A lone aspartate, set on a helix among threonines and small hydrophobic residues, marks the binding site on the target, an Hpt domain-containing protein from an uncultured Desulfovibrio species. The binder is a nanobody. All structures and binding outcomes here are computed, not measured.

Target: MGEHFLDVKEALPRVGGNETLYRKLLGTFMEDERETAVQVEGALRNDDRDTAWKLVHNLKGAAANLGAKPLASAAFELEMAIRAGADTAALLGRFSRTLTDTLVAMATYRSA

Starting nanobody: EVQLVESGGGLVQAGGSLRLSCVASGITLSSYGMAWYRQPPGNERDWVATIGVEITKYADSVKGRFTVSRDNAKNTLYLQMNSLEPEDTATYYCWDIIRNIWGQGTLVTVSS

Computed backbone of the complex, before any changes:
Amino acid sequence: MGEHFLDVKEALPRVGGNETLYRKLLGTFMEDERETAVQVEGALRNDDRDTAWKLVHNLKGAAANLGAKPLASAAFELEMAIRAGADTAALLGRFSRTLTDTLVAMATYRSA
Amino acid sequence: EVQLVESGGGLVQAGGSLRLSCVASGITLSSYGMAWYRQPPGNERDWVATIGVEITKYADSVKGRFTVSRDNAKNTLYLQMNSLEPEDTATYYCWDIIRNIWGQGTLVTVSS
């Protein structure tokens, strides 16, 4: 169920209940972030931890504001591992899968 | 460079079945984060189904009759359509949500 990945009830009050604005913000997020998991993987492969962290950190904030709680949580765990110099392979995988399902939920909400 | 090609449309009697295919040309189709839409004659494009990693969603009008799936070996997204009704008449499009690429559509006509 898409509600697991996108908590609209919790997020809508942040935009004053303005559903048209919320749908627009979801579209902007989708456009801005659909390649982020690939970009993070590339940055980590190039040992560019600063770029990887910035990408994940920025996504985390936007996801939280829009009600994408599982994605914000996966992003938080991944950014902490990047900063700590810990192994990121499993966390990147979970981040990527959660991002995909979050984008699916957003697309579904915008279309319904 | 990347194109999505739908096929499998045609004329079918009410109660019949069709399976639509969507194949990416030149690259591997996204494993998940895909959708089917349809445009009835003279109407706007309507959402049909979305396939994610952990979730799959269907429009209420097609639940229980349509199934979206993916065959990785054939690099193909499918829409199995059963118990077709005249109201299902439309041009059907696939959408790669991750790459934001649309196919050109395949026409399904369901006769009474």

Numbering runs sequentially along each chain, not by an antibody scheme. Every mutation is made in the binder and compared with the reference, the best design so far, which is initially the starting nanobody.

## Trial 1: Lys57Gly

With Lys57Gly, the binder is predicted to bind about as tightly as the reference. This CDR2 lysine rests against the target's Met1, which glycine only grazes, while the binder's Ile55 gains contact with the target's Asp101. The lysine's contact seems dispensable here, and the reference stays.

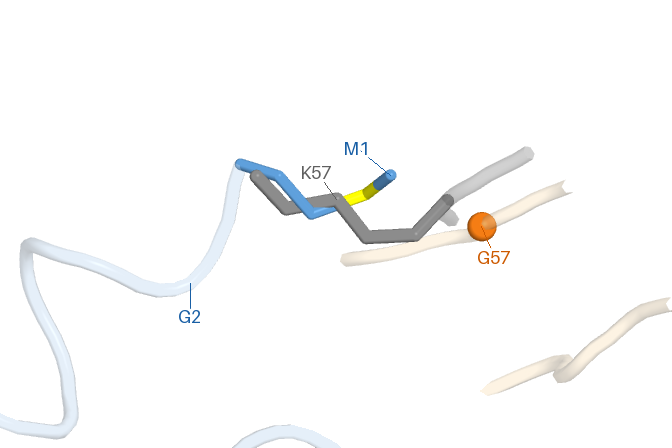
Lys57Gly near the target's Met1 and Gly2, with the old side chain gray, the new one orange and target residues blue. Only one of the repeated predictions is pictured each time, with dashes for its possible hydrogen bonds; only those that persist from model to model count as bonds in the text.

## Trial 2: Gly52Arg and Val53Ile

Once Gly52Arg and Val53Ile are made, the expected grip is far looser. In the reference's CDR2, Gly52 skims the target's Asp101 and Val104, while Val53 lies against the target's Arg97, Thr100 and Asp101. The variant has no reliable placement. Arginine may not fit where glycine sits, but the mutations are not separated, and both are dropped.

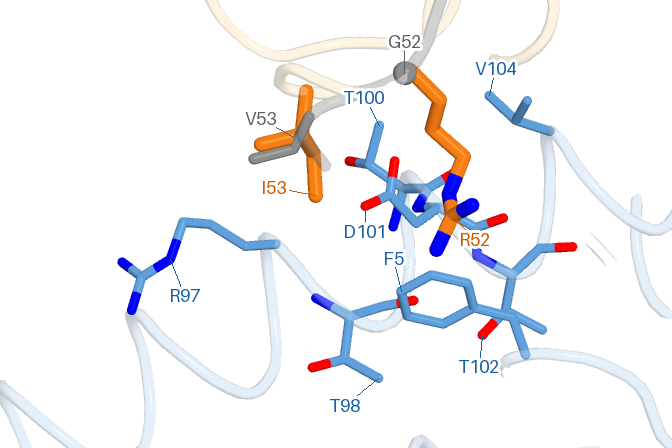
Gly52Arg and Val53Ile laid onto the earlier pose, near the target's Arg97, Thr100, Asp101 and Val104.

## Trial 3: Ile97Ala

Ile97Ala gives a far weaker predicted binder. In CDR3, Ile97 covers the target's Val104 and Ala107, and makes a backbone hydrogen bond to the target's Arg34. With alanine, the complex cannot be modelled with confidence, suggesting that this hydrophobic bulk anchors the loop. Isoleucine stays.

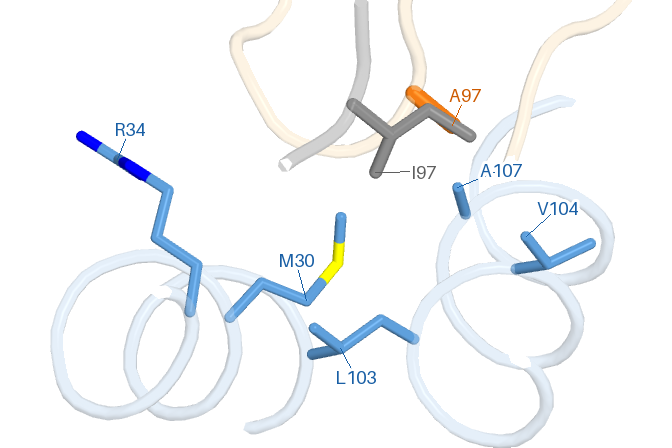
Ile97Ala beside the target's Arg34, Leu103, Val104 and Ala107.

## Trial 4: Tyr32Ala and Ile98Val

Tyr32Ala with Ile98Val, against the reference: predicted binding improves. CDR1 position 32 only brushes the target's Thr100, before and after. In CDR3, Val98 still meets that threonine, though the backbone bond to the target's Arg34 drops out, and the binder's Ile97 now reaches the target's Leu103. Smaller side chains may let CDR3 settle closer. Neither mutation can be credited alone, and both enter the reference.

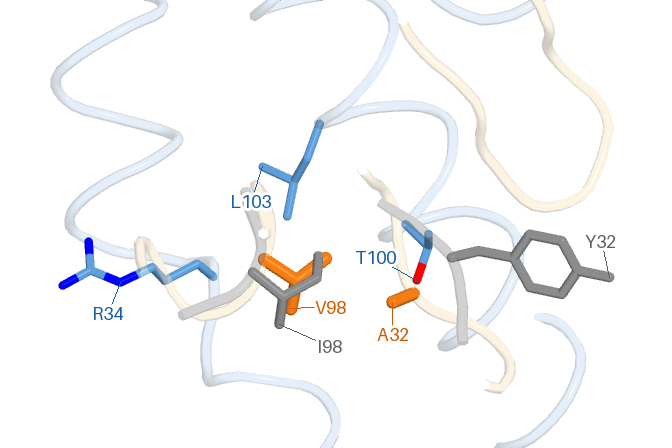
Ile98Val and Tyr32Ala near the target's Arg34, Thr100 and Leu103.

## Trial 5: Glu54Asn

With Glu54Asn, the modelled binder holds the target more tightly. Glu54 in CDR2 puts a negative charge close to the target's Asp101. Asparagine keeps the backbone hydrogen bond to that aspartate and removes the repulsion, the likely source of the gain. The binder's Val98 also picks up contact with the target's Arg34. Asn54 is carried forward.

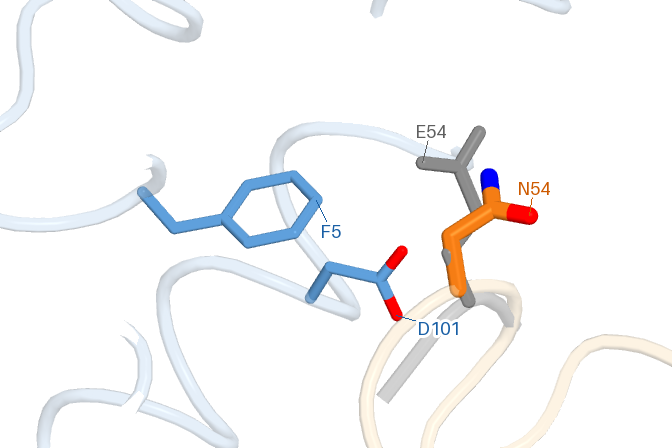
Glu54Asn beside the target's Phe5 and Asp101.

## Trial 6: Asn54Gly and Ile97Leu

Once Asn54Gly and Ile97Leu are made, the predicted grip loosens sharply. Gly54 retains the backbone bond to the target's Asp101. Leu97 still touches the target's Leu103 and Val104 but loses Ala107 and the backbone bond to Arg34. The binder's Trp47 also leaves the target's Ala112. Isoleucine's branching may matter, though a more flexible CDR2 could contribute. Neither mutation is kept.

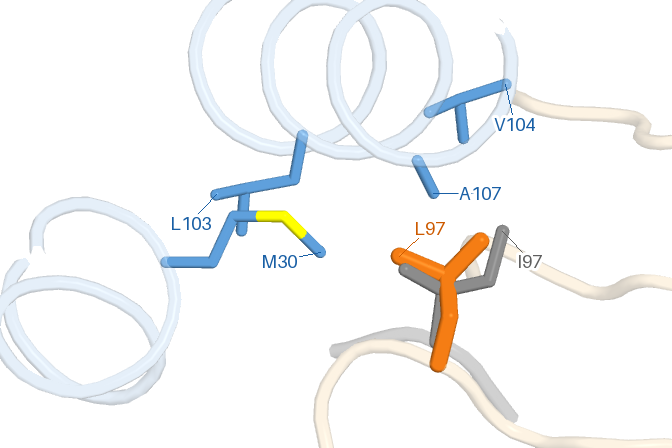
Ile97Leu among the target's Met30, Leu103, Val104 and Ala107.

## Trial 7: Ser31Thr and Val53Ile

Ser31Thr with Val53Ile yields a tighter predicted binder. CDR1 position 31 stays at the fringe of the target's Thr100. Like valine, Ile53 lies against the target's Arg97 and Thr100, with a backbone bond to Asp101. Its extra carbon may fill the space better, but the unchanged contacts do not explain the gain. Both mutations join the reference.

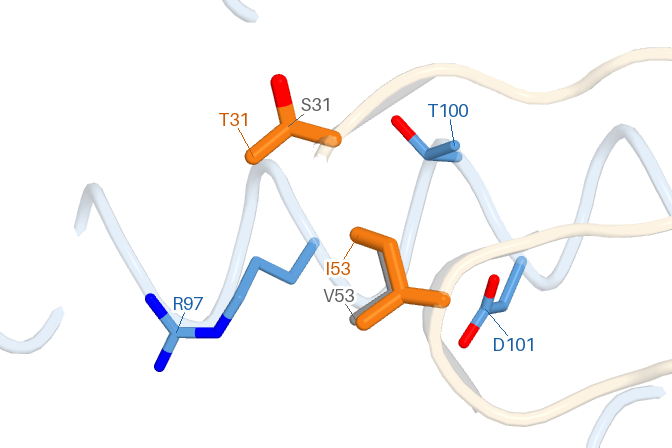
Val53Ile and Ser31Thr near the target's Arg97, Thr100 and Asp101.

## Trial 8: Ile53Asn and Ile55Val

Ile53Asn with Ile55Val, against the reference: computed binding is far weaker. The binder's Asn53 and Asn54 each add a hydrogen bond to the target's Asp101, but position 53 leaves the target's Arg97 and Thr100. Ile55 spans the target's Phe5, Asp101, Val104 and Ala105, whereas valine reaches only Val104. The new bonds apparently cannot repay the lost packing, and the reference stands.

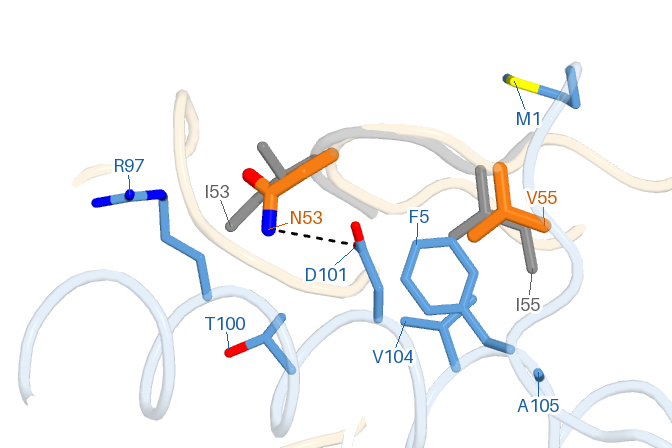
Ile55Val and Ile53Asn near the target's Phe5, Arg97, Thr100, Asp101, Val104 and Ala105.

## Trial 9: Ile53Asp and Trp95Gly

With Ile53Asp and Trp95Gly, the binder is predicted to bind much less tightly. Asp53 gives up the target's Arg97 and Thr100 and brings a like charge next to Asp101. In CDR3, glycine loses the tryptophan's contact with the target's Ala107. Either change could be costly, and both are discarded.

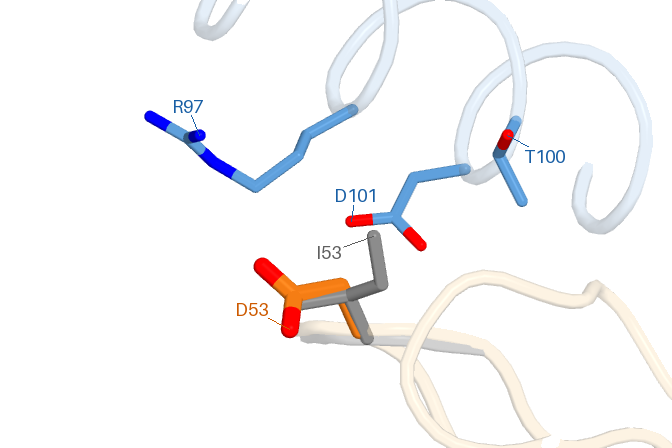
Ile53Asp beside the target's Arg97, Thr100 and Asp101.

## Trial 10: Ile53Trp

Once Ile53Trp is made, the expected grip is looser. Tryptophan keeps isoleucine's contacts and also presses on the target's Asp101, but the binder's Val98 loses the target's Arg34 and Leu103. The large ring may shift how the nanobody sits. Ile53 remains.

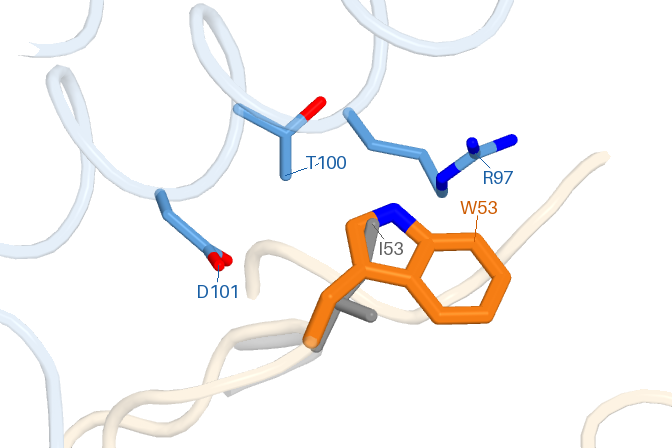
Ile53Trp against the target's Arg97, Thr100 and Asp101.

## Trial 11: Ile53Pro and Asn54Arg

Ile53Pro with Asn54Arg makes a far weaker predicted binder. Arg54 gains a salt bridge to the target's Asp101 and a hydrogen bond to Thr98, while leaving Met1. Proline, which has no backbone NH, loses position 53's bond to the target's Asp101, along with the Arg97 contact. The binder's Ile55 adds a backbone bond to the aspartate, hinting at a rearranged loop. The salt bridge does not rescue the pair, and neither is kept.

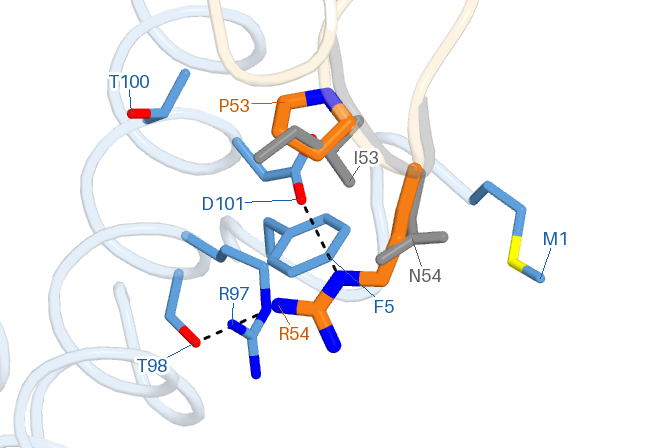
Asn54Arg and Ile53Pro near the target's Met1, Arg97, Thr98 and Asp101.

## Trial 12: Ile55Tyr and Asn100Asp

Ile55Tyr with Asn100Asp, against the reference: predicted binding weakens. Tyr55 keeps the target's Phe5, Val104 and Ala105 but trades Asp101 for Thr108. In CDR3, Asp100 touches the target's Arg34 as asparagine does, without a salt bridge. The ring may fit less well than isoleucine, though it is not tested alone. The reference is unchanged.

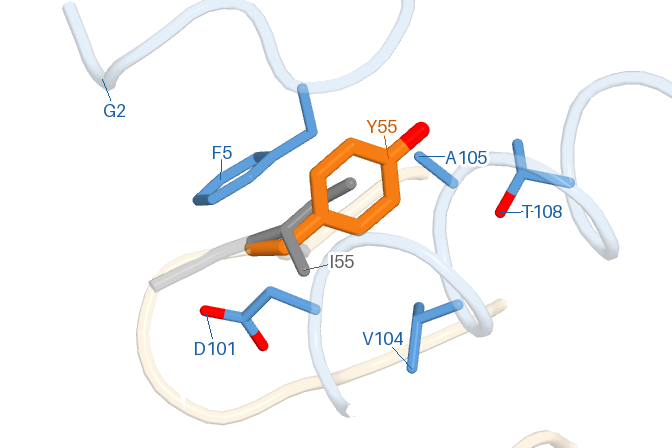
Ile55Tyr among the target's Phe5, Asp101, Val104, Ala105 and Thr108.

## Trial 13: Ala32Ser

With Ala32Ser, modelled binding is about as tight as before. Both side chains only graze the target's Thr100, so the hydroxyl seems to add little. The binder's Val98 loses the target's Arg34 and Leu103 without evident cost, a caution against reading much into those contacts. Ala32 stays.

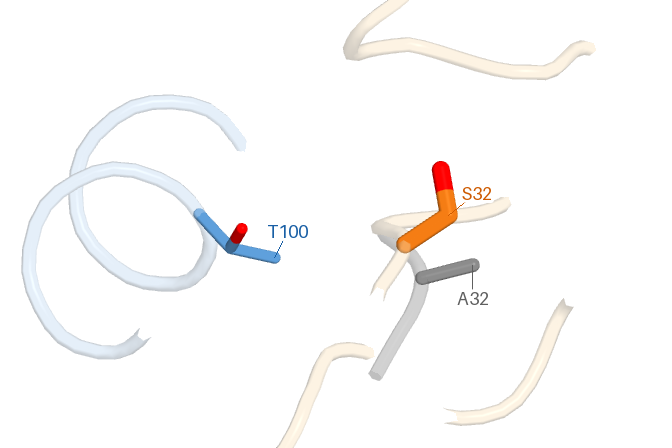
Ala32Ser near the target's Thr100.

## Trial 14: Asn54Val

Once Asn54Val is made, the predicted grip loosens. Valine keeps the contacts with the target's Met1 and Phe5 and the backbone bond to Asp101, while the binder's Val98 slips off the target's Arg34. These contacts explain little, though a branched side chain may suit the loop's backbone less well. Asn54 is retained.

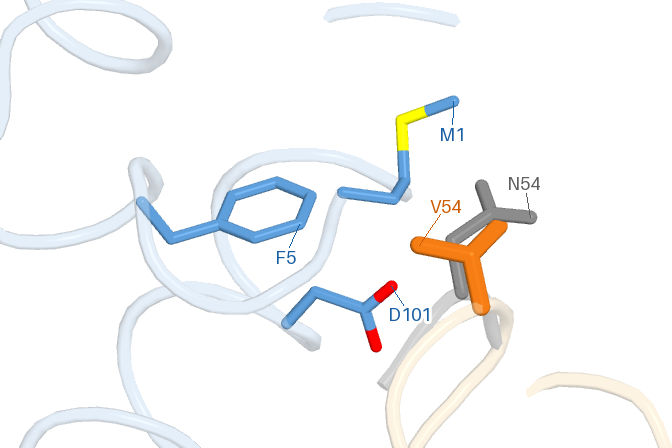
Asn54Val beside the target's Met1, Phe5 and Asp101.

## Trial 15: Val98Asp and Asn100Tyr

Val98Asp with Asn100Tyr produces a weaker predicted binder. Valine nestles against the target's Arg34, Thr100 and Leu103, whereas aspartate keeps only a backbone bond to Arg34. Tyr100 merely skims the target's Met30, Glu31 and Arg34. The binder's Trp95 and Ile97 also lose the target's Ala107 and Leu103, respectively. CDR3 seems to loosen as a whole, and both mutations are dropped.

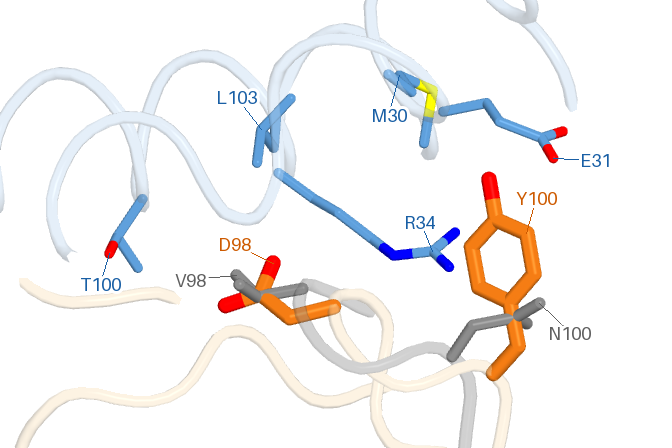
Val98Asp and Asn100Tyr near the target's Met30, Glu31, Arg34, Thr100 and Leu103.

## Trial 16: Thr31Asn and Lys57Thr

Thr31Asn with Lys57Thr, against the reference: computed binding declines. Position 31 still brushes the target's Thr100, and position 57 meets the target's Thr108 with either side chain. The binder's Val98 loses the target's Leu103, but the contacts offer no clear cause. The reference stands.

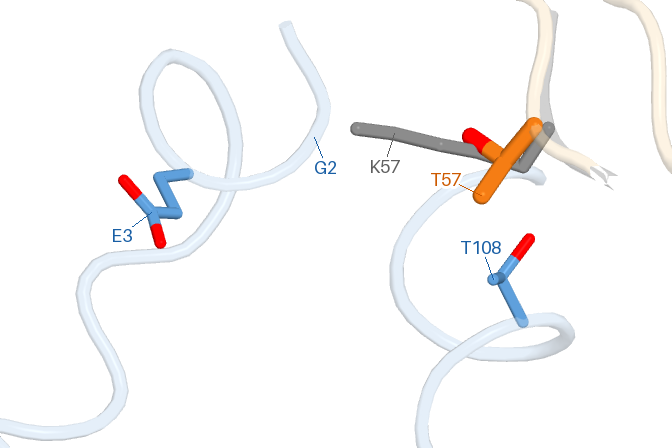
Lys57Thr near the target's Gly2, Glu3 and Thr108.

## Trial 17: Ala32Gly and Thr50Phe

With Ala32Gly and Thr50Phe, the binder is expected to bind far less tightly. Ala32 is peripheral, while Thr50 in CDR2 hydrogen-bonds to the target's Thr108. No dependable complex emerges for the variant. Phenylalanine cannot make that bond and probably crowds the helix, although glycine could also unsettle CDR1. Neither is kept.

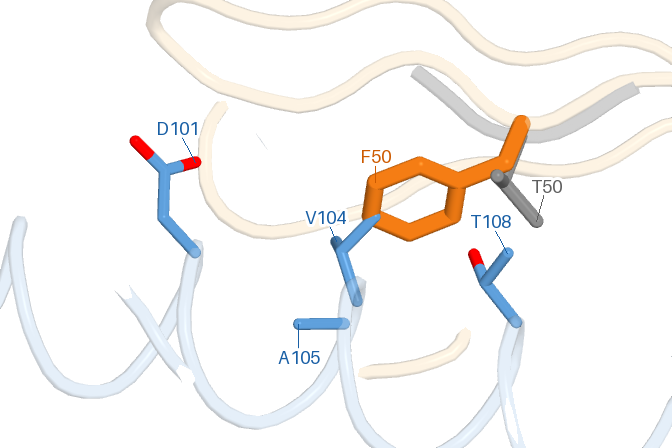
Thr50Phe laid onto the earlier pose, near the target's Asp101, Val104, Ala105 and Thr108.

## Trial 18: Met34Leu and Asn100Asp

Once Met34Leu and Asn100Asp are made, the predicted grip is about the same. In CDR1, Met34 has no consistent target contact, and leucine just grazes the target's Val104. Asp100 again touches the target's Arg34 without apparent benefit. Its tolerance here points toward Ile55Tyr as the cost in trial 12. The reference stays.

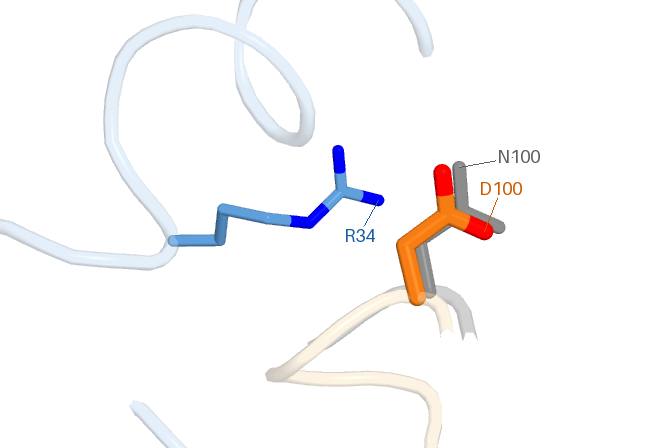
Asn100Asp beside the target's Arg34.

## The final design

The best design comes from trial 7 and carries Ser31Thr, Tyr32Ala, Val53Ile, Glu54Asn and Ile98Val. It is predicted to bind far more tightly than the start, with a confidently modelled interface.

Final nanobody: EVQLVESGGGLVQAGGSLRLSCVASGITLSTAGMAWYRQPPGNERDWVATIGINITKYADSVKGRFTVSRDNAKNTLYLQMNSLEPEDTATYYCWDIVRNIWGQGTLVTVSS

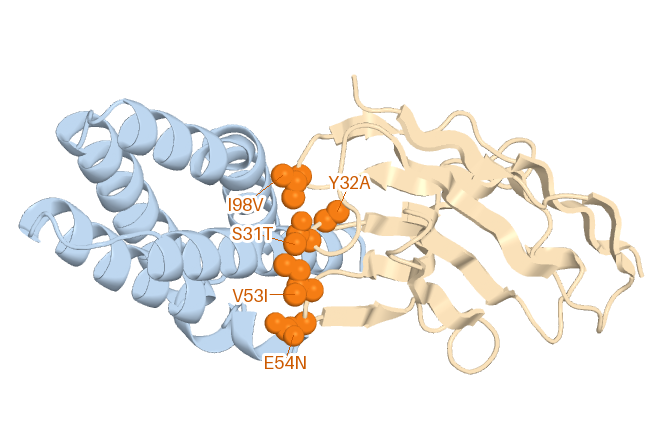
The whole final complex, with the target pale blue, the binder pale orange and side chains that differ from the start as orange spheres.

## What this target wants

Around the target's Asp101, the predictions favor backbone hydrogen bonds from binder positions 53 and 54, with isoleucine at 53, neutral asparagine at 54 and isoleucine at 55 reaching the target's Phe5 and Val104. Along the target's Leu103, Val104 and Ala107, they favor hydrophobic cover from the binder's Ile97, flanked by Trp95 and Val98. The binder's Thr50 and framework Tyr37 supply hydrogen bonds to the target's Thr108 and Ser111, and framework Trp47 lies across both, though neither framework position is varied.

The predictions argue against negative charge beside the target's Asp101, alanine at binder position 97, tryptophan at 53 and valine at 54. Less certainly, since these come from paired mutations, they disfavor bulk at 50, 52 and 55, and trading close packing for extra hydrogen bonds or a salt bridge.